User: A binder at this site has to cover exposed hydrophobic side chains while accommodating the backbone groups and charged residues around them, which would otherwise face water. The target is a putative Se/S carrier protein-like domain-containing protein from Clostridium, possibly just one domain of it.

Target sequence: MKEYYIIIFKNTHDVINGEKFLKEKGVKVNVMPTPALITQSCGISIKIDSEYIDMVKKFVEQDQLVVKNIYRRNDRGYTQL

Starting minibinder, 93 residues: SRARVERLIQEAERLLGDDSEETRAAIEEITRLFERELGLSAEEVVEWLIQQLNEPAGEVRKTMEHLAKKYPKHARALRRFGRAALRAIARQQ

How are the variants compared?

Model: Every structure and binding verdict here comes from computation, and none from experiment. Each trial alters the parent sequence, meaning the best binder so far, and is judged against it. Changes always refer to binder residues.

User: What does K62R do in helix 4?

Model: Predicted binding is about the same. Lysine rests against the target's Thr12, and so does arginine. Both are long and positively charged, which may make them interchangeable here. The parent sequence keeps Lys62.

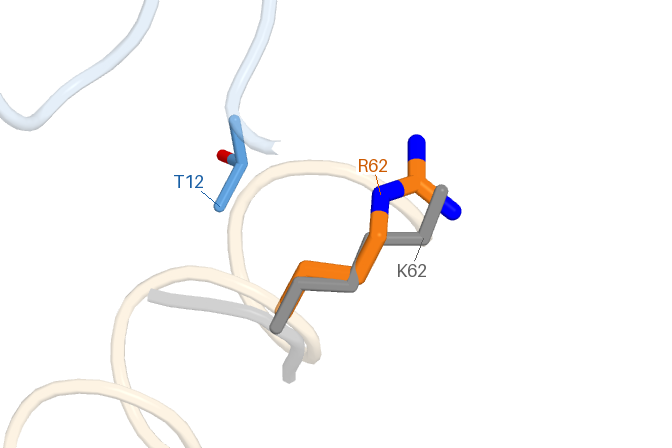
K62R beside target Thr12, with the old side chain in gray, the new one in orange and the target in blue. Throughout, dashed lines are the polar contacts of just the one model drawn; the text counts only contacts that most of the models share.

User: And E59S, in the same helix?

Model: The modelled interaction gets weaker. Binder Glu59 hydrogen-bonds to the backbone and side chain of target Thr12, whereas serine hardly reaches it. Binder Leu67 also loses contact with target Ile44. Serine probably lacks the length or charge this spot favors, and glutamate stays.

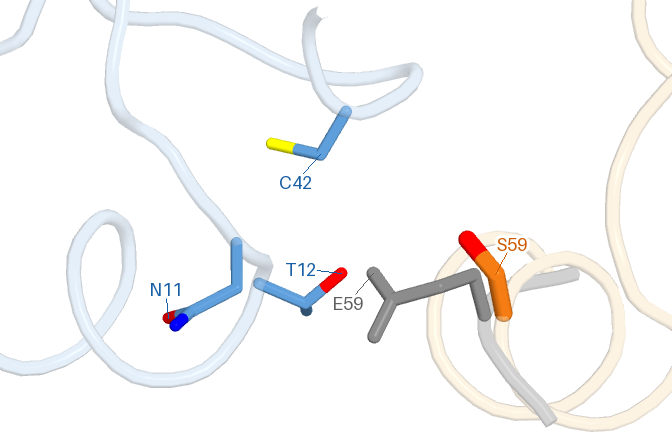
E59S with target Asn11, Thr12 and Cys42.

User: What about E21P in helix 2?

Model: It performs on a par with the parent sequence in silico and is not kept. Neither residue has a lasting contact with the target. Binder Leu38 loses its contact with target Asn30, at no apparent cost.

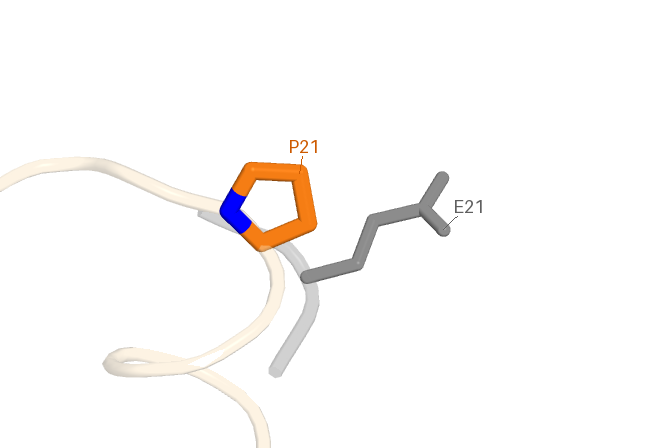
E21P, with no target residue near enough to be drawn.

User: How does the loop change E55Q fare?

Model: Predicted binding is stronger, and E55Q enters the parent sequence. Glutamate only grazes target Ser41, while glutamine hydrogen-bonds to its backbone. An amide can donate a hydrogen bond where a carboxylate cannot, which may suit this target loop. The gain comes despite binder Leu38 losing touch with target Asn30.

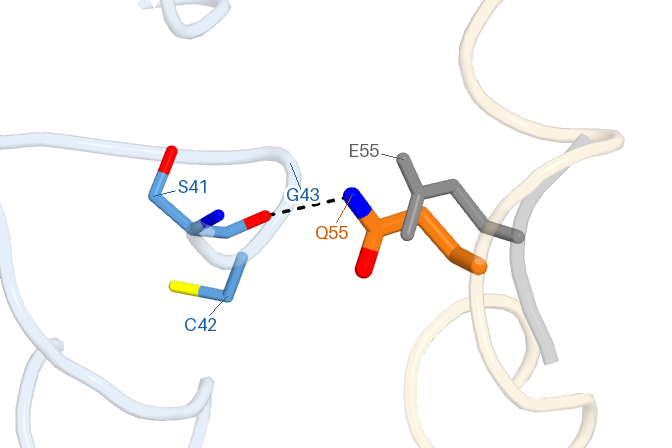
E55Q with target Ser41, Cys42 and Gly43.

User: What happens with T63V in helix 4?

Model: It underperforms in silico, so Thr63 stays. Valine trades threonine's hydrogen bond to target Thr12 for packing against target Ile44. Binder Leu38 and Leu40 gain contacts, but binder Gln55 loses its bond to target Ser41, and binder Glu59 lets go of target Asn11 and the Thr12 backbone. Replacing a hydroxyl with a methyl may unsettle the polar contacts nearby.

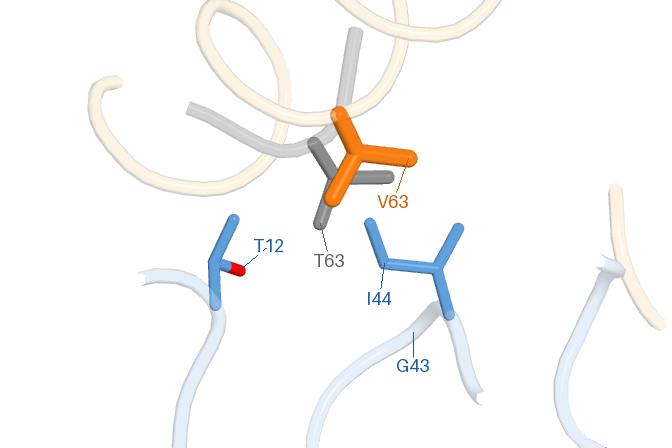
T63V with target Thr12, Gly43 and Ile44.

User: And Q55Y together with E59F?

Model: The modelled interaction gets much weaker, and neither is kept. Tyrosine lies against target Cys42 and Gly43, and phenylalanine against Cys42. The hydrogen bonds these positions made to target Ser41 and Thr12 vanish, as does the bond from binder Thr63. Ring packing seems a poor substitute, even with contacts gained elsewhere, though the cost cannot be divided between the changes.

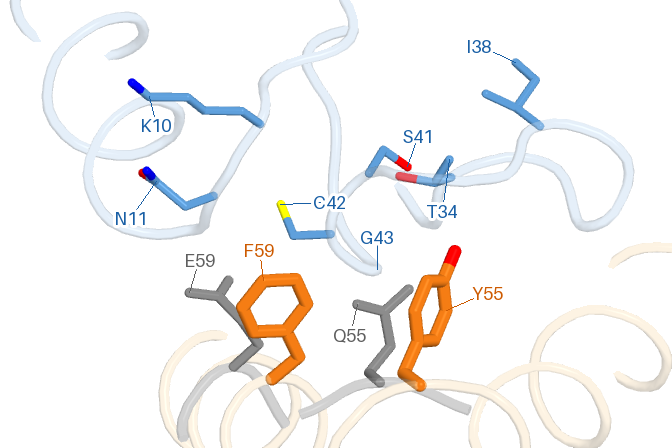
Q55Y and E59F among target residues including Asn11, Ser41, Cys42 and Gly43.

User: What does T63N do?

Model: Predicted binding is weaker, so the parent sequence stands. Asparagine preserves the hydrogen bond to target Thr12, adds another to the backbone of target Cys42 and touches target Ile44. Binder Glu59 loses contact with target Asn11, but the contacts mostly look richer and do not readily explain the result. The larger side chain may fit awkwardly.

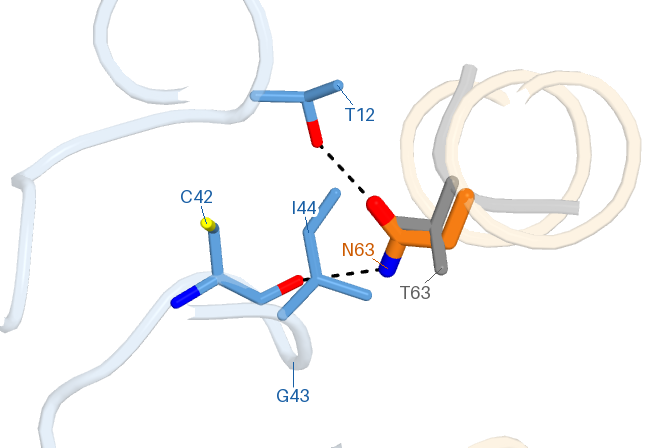
T63N with target Thr12, Cys42, Gly43 and Ile44.

User: How about M64F in helix 4, with Y71F in the loop after it?

Model: The pair outperforms the parent sequence in silico, and both are carried forward. Position 64 makes no persistent target contact before or after. Position 71 gives up a faint touch on target Val31, and binder Lys70 also comes off Val31. These contacts do not account for the gain, and neither change can be credited alone.

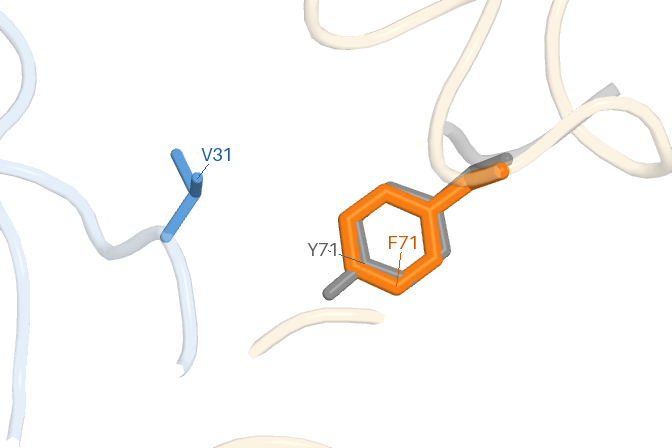
Y71F beside target Val31.

User: What is the effect of E59Q?

Model: Predicted binding is much weaker, and Glu59 stays. Glutamine still hydrogen-bonds to the backbone and side chain of target Thr12, but its contact with target Asn11 is gone, along with binder Thr63's bond to Thr12. Target Thr12 sits at the start of a helix, where exposed backbone NH groups tend to welcome a negative charge. The carboxylate itself may therefore matter.

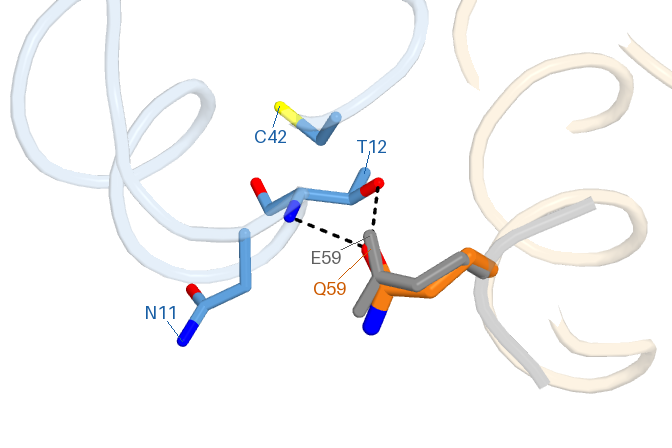
E59Q with target Asn11, Thr12 and Cys42.

User: And L40W, in the loop between helices 2 and 3?

Model: The modelled interaction is essentially unchanged, so Leu40 remains. Leucine sits against target Pro33, and tryptophan extends that contact to Thr34 and Pro35. Packing shifts along binder helix 4, where Thr63 and His66 lose hydrogen bonds to target Thr12 and Glu19, respectively. Gains and losses may cancel.

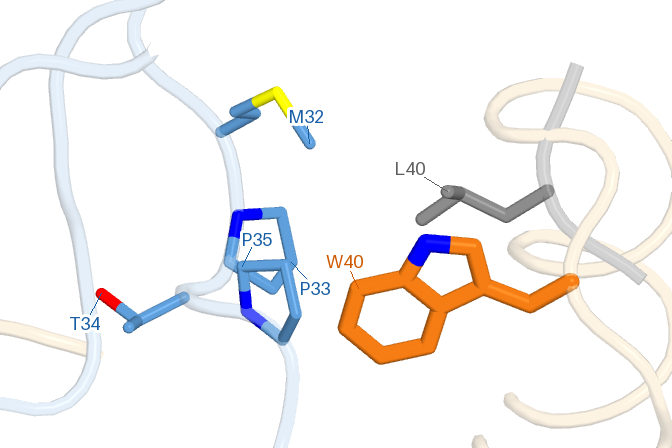
L40W with target Met32, Pro33, Thr34 and Pro35.

User: What does Q51A do in helix 3?

Model: The modelled interaction gets stronger, and Ala51 joins the parent sequence. Glutamine has no stable target contact, and alanine just brushes target Ala36, which explains little. A small, helix-favoring residue might steady the binder or sit more easily beside that target loop.

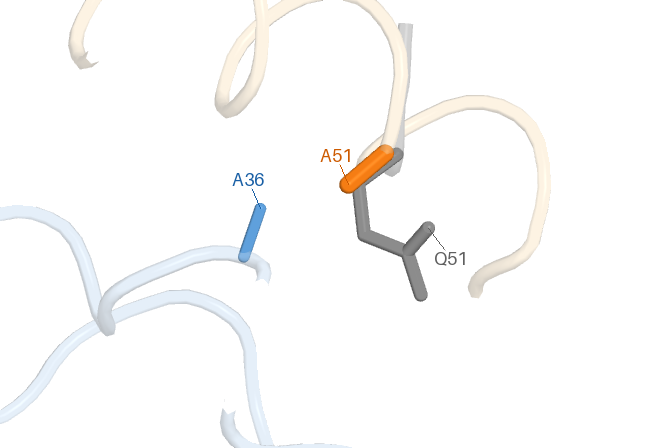
Q51A beside target Ala36.

User: How does L40V compare?

Model: It underperforms by a wide margin in silico and is dropped. Leucine's packing against target Pro33 gives way to a marginal contact with target Met32. Valine is hydrophobic too, but shorter. Since leucine and tryptophan both reach Pro33 and fare alike, reach is the likely requirement.

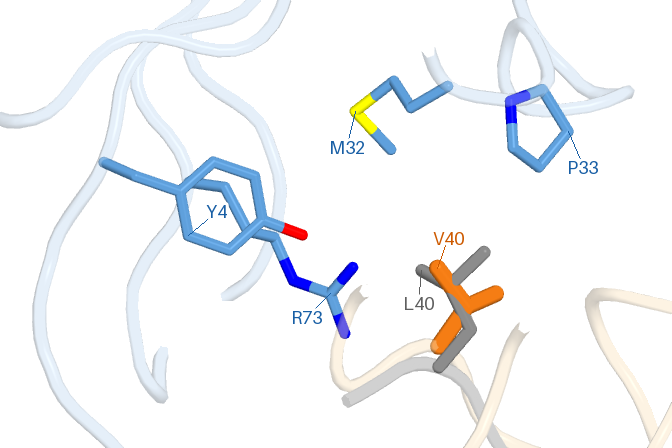
L40V with target Tyr4, Met32, Pro33 and Arg73.

User: What about T63S?

Model: Predicted binding is stronger, so Ser63 is adopted. In this parent sequence, threonine only skims target Thr12, Gly43 and Ile44, while serine settles against Ile44. Binder Trp48 and His66 lose packing with target Gly43 and Val31, respectively. Taken with valine and asparagine, the result suggests a tight spot suited to a small polar side chain.

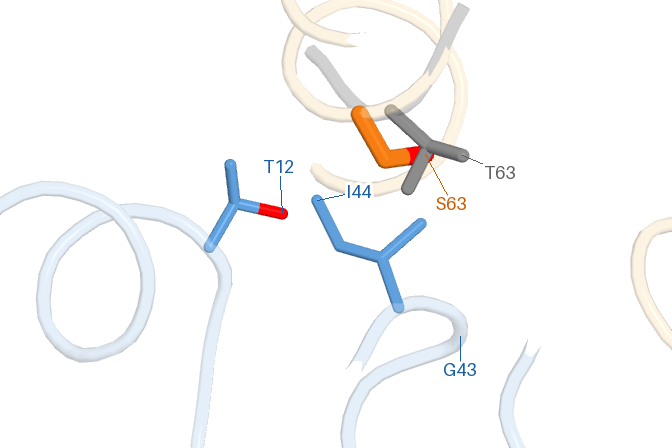
T63S with target Thr12, Gly43 and Ile44.

User: And E59L combined with S63V?

Model: The modelled interaction gets far weaker, and the parent sequence is retained. Leucine leans on target Cys42, giving up glutamate's contact with target Asn11 and its hydrogen bonds to Thr12. Valine touches target Ile44, as serine does. Earlier trials make both changes plausible contributors, and this one does not separate them.

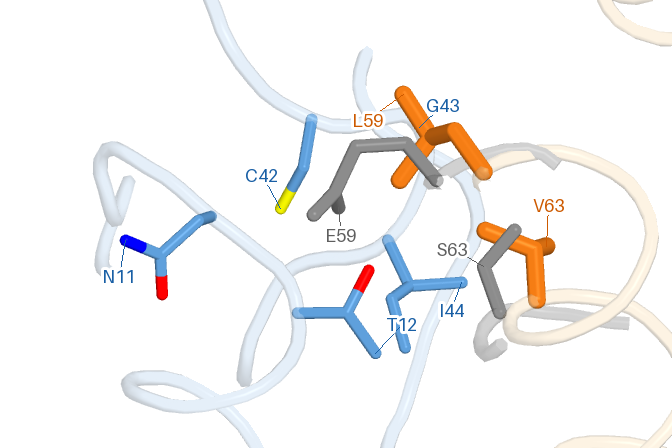
E59L and S63V with target Asn11, Thr12, Cys42, Gly43 and Ile44.

User: What happens with W48I in helix 3 plus H66F in helix 4?

Model: Together they underperform heavily in silico and are discarded. Isoleucine still meets target Pro33 but cannot replace tryptophan's hydrogen bond to the target's Gly43 backbone. Phenylalanine exchanges histidine's contact with target Ile16 and bond to Glu19 for packing against target Thr12, Val31 and Ile44. Binder Leu40 also shifts from target Pro33 to Tyr4. Losing the hydrogen-bonding ring nitrogens is a plausible cause, though neither change is tested alone.

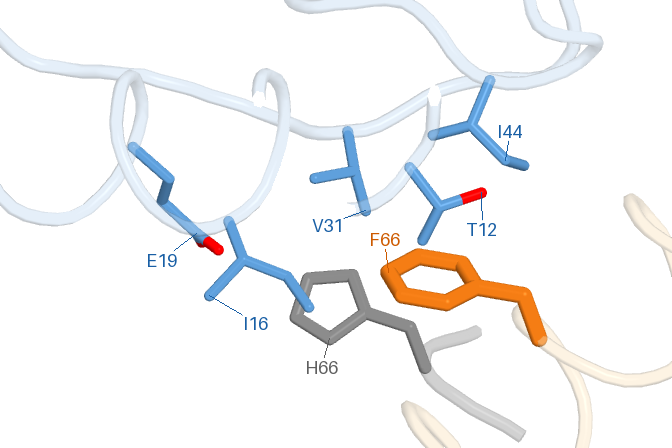
H66F with target Thr12, Ile16, Glu19, Val31 and Ile44.

User: How do F34L and L38K fare together in helix 2?

Model: Predicted binding is weaker, so neither is kept. Leucine maintains phenylalanine's contact with target Pro33. Lysine maintains the contact with target Met32 and adds hydrogen bonds to target Asn30 and the Val31 backbone. The contacts alone do not explain the decline, which could reflect a smaller surface at position 34 or a partly buried charge at 38.

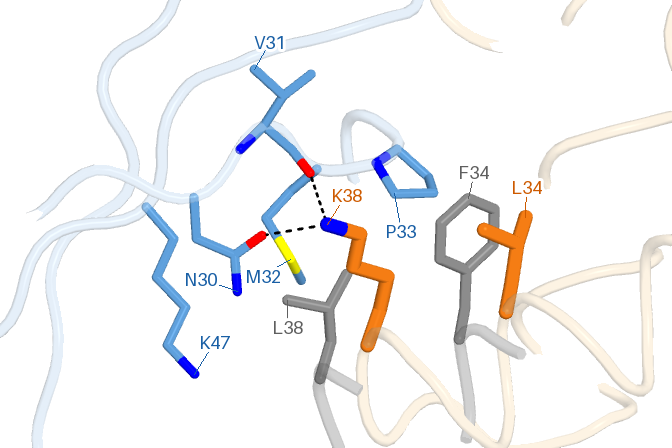
L38K and F34L with target Asn30, Val31, Met32, Pro33 and Lys47.

User: And F34A by itself?

Model: The modelled interaction gets weaker, and Phe34 stays. Its ring lies against target Pro33, whereas alanine makes no sustained contact. Aromatic rings often pair well with proline, and new packing by binder Leu40 and His66 apparently fails to compensate.

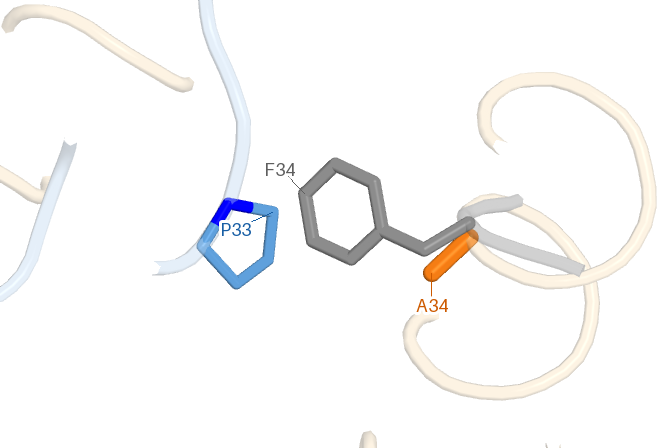
F34A beside target Pro33.

User: What does F71V do?

Model: Predicted binding holds about level, and the parent sequence keeps Phe71. Phenylalanine at most grazes target Val31, and valine has no regular contact. Binder Lys70 also loses its packing against Val31. Position 71 seems to contribute little directly.

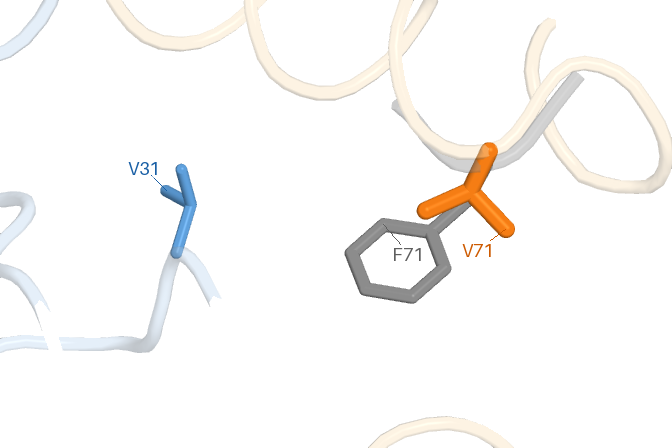
F71V beside target Val31.

User: How about L38Y?

Model: It underperforms in silico, so Leu38 remains. Leucine contacts target Met32, while tyrosine spreads across target Val31, Met32 and Pro33 and hydrogen-bonds to the Val31 backbone. However, the salt bridges from binder Glu44 to target Arg73 and from binder Lys70 to target Glu19 break, with Lys70 turning to target Asn30 and Val31. Fitting the larger ring may cost more than its contacts return.

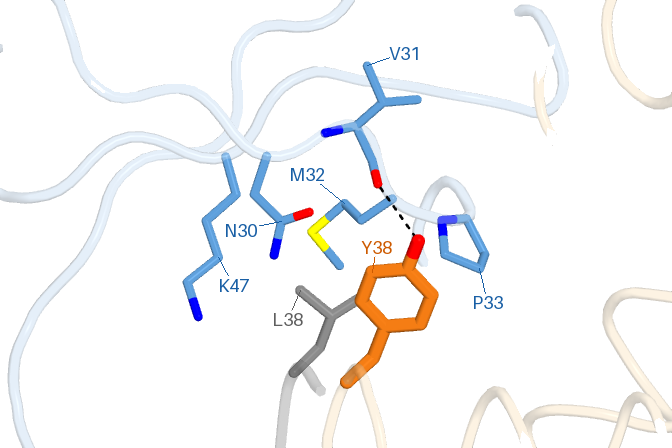
L38Y with target Asn30, Val31, Met32, Pro33 and Lys47.

User: Which design comes out best overall?

Model: It is the one carrying Q51A, E55Q, T63S, M64F and Y71F. Its predicted binding is much stronger than that of the starting design, and its interface is modelled with confidence.

Final sequence: SRARVERLIQEAERLLGDDSEETRAAIEEITRLFERELGLSAEEVVEWLIAQLNQPAGEVRKSFEHLAKKFPKHARALRRFGRAALRAIARQQ

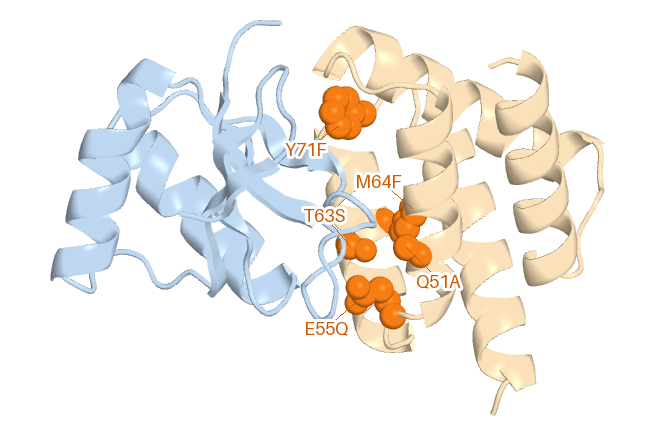
The final complex, with the target in pale blue, the binder in pale orange and side chains that differ from the start as orange spheres.

User: So what does this target want from a binder?

Model: The predictions favor well-sized hydrophobic cover over the target's Met32 and Pro33, supplied by binder Phe34, Leu38, Leu40 and Trp48. Shortening to alanine at 34 or valine at 40 weakens predicted binding. Extra bulk is merely tolerated as tryptophan at 40 and is unfavorable as tyrosine at 38.

Beside that patch, they favor specific polar groups: negatively charged binder Glu59 at target Thr12, the neutral amide of binder Gln55 at the target's Ser41 backbone, and small binder Ser63 against target Ile44. Alanine is preferred to glutamine at binder position 51. Binder Phe64 and Phe71 help as a pair, for reasons the contacts leave open.

The best model also retains hydrogen bonds from binder Trp48 to the target's Gly43 backbone and from binder His66 to target Glu19, plus the salt bridges of binder Glu44 and Lys70, although no trial isolates these. The predictions argue against removing the charge at binder position 59, swapping the interface's hydrogen-bonding side chains for purely hydrophobic ones, and assuming that added contacts mean a better fit.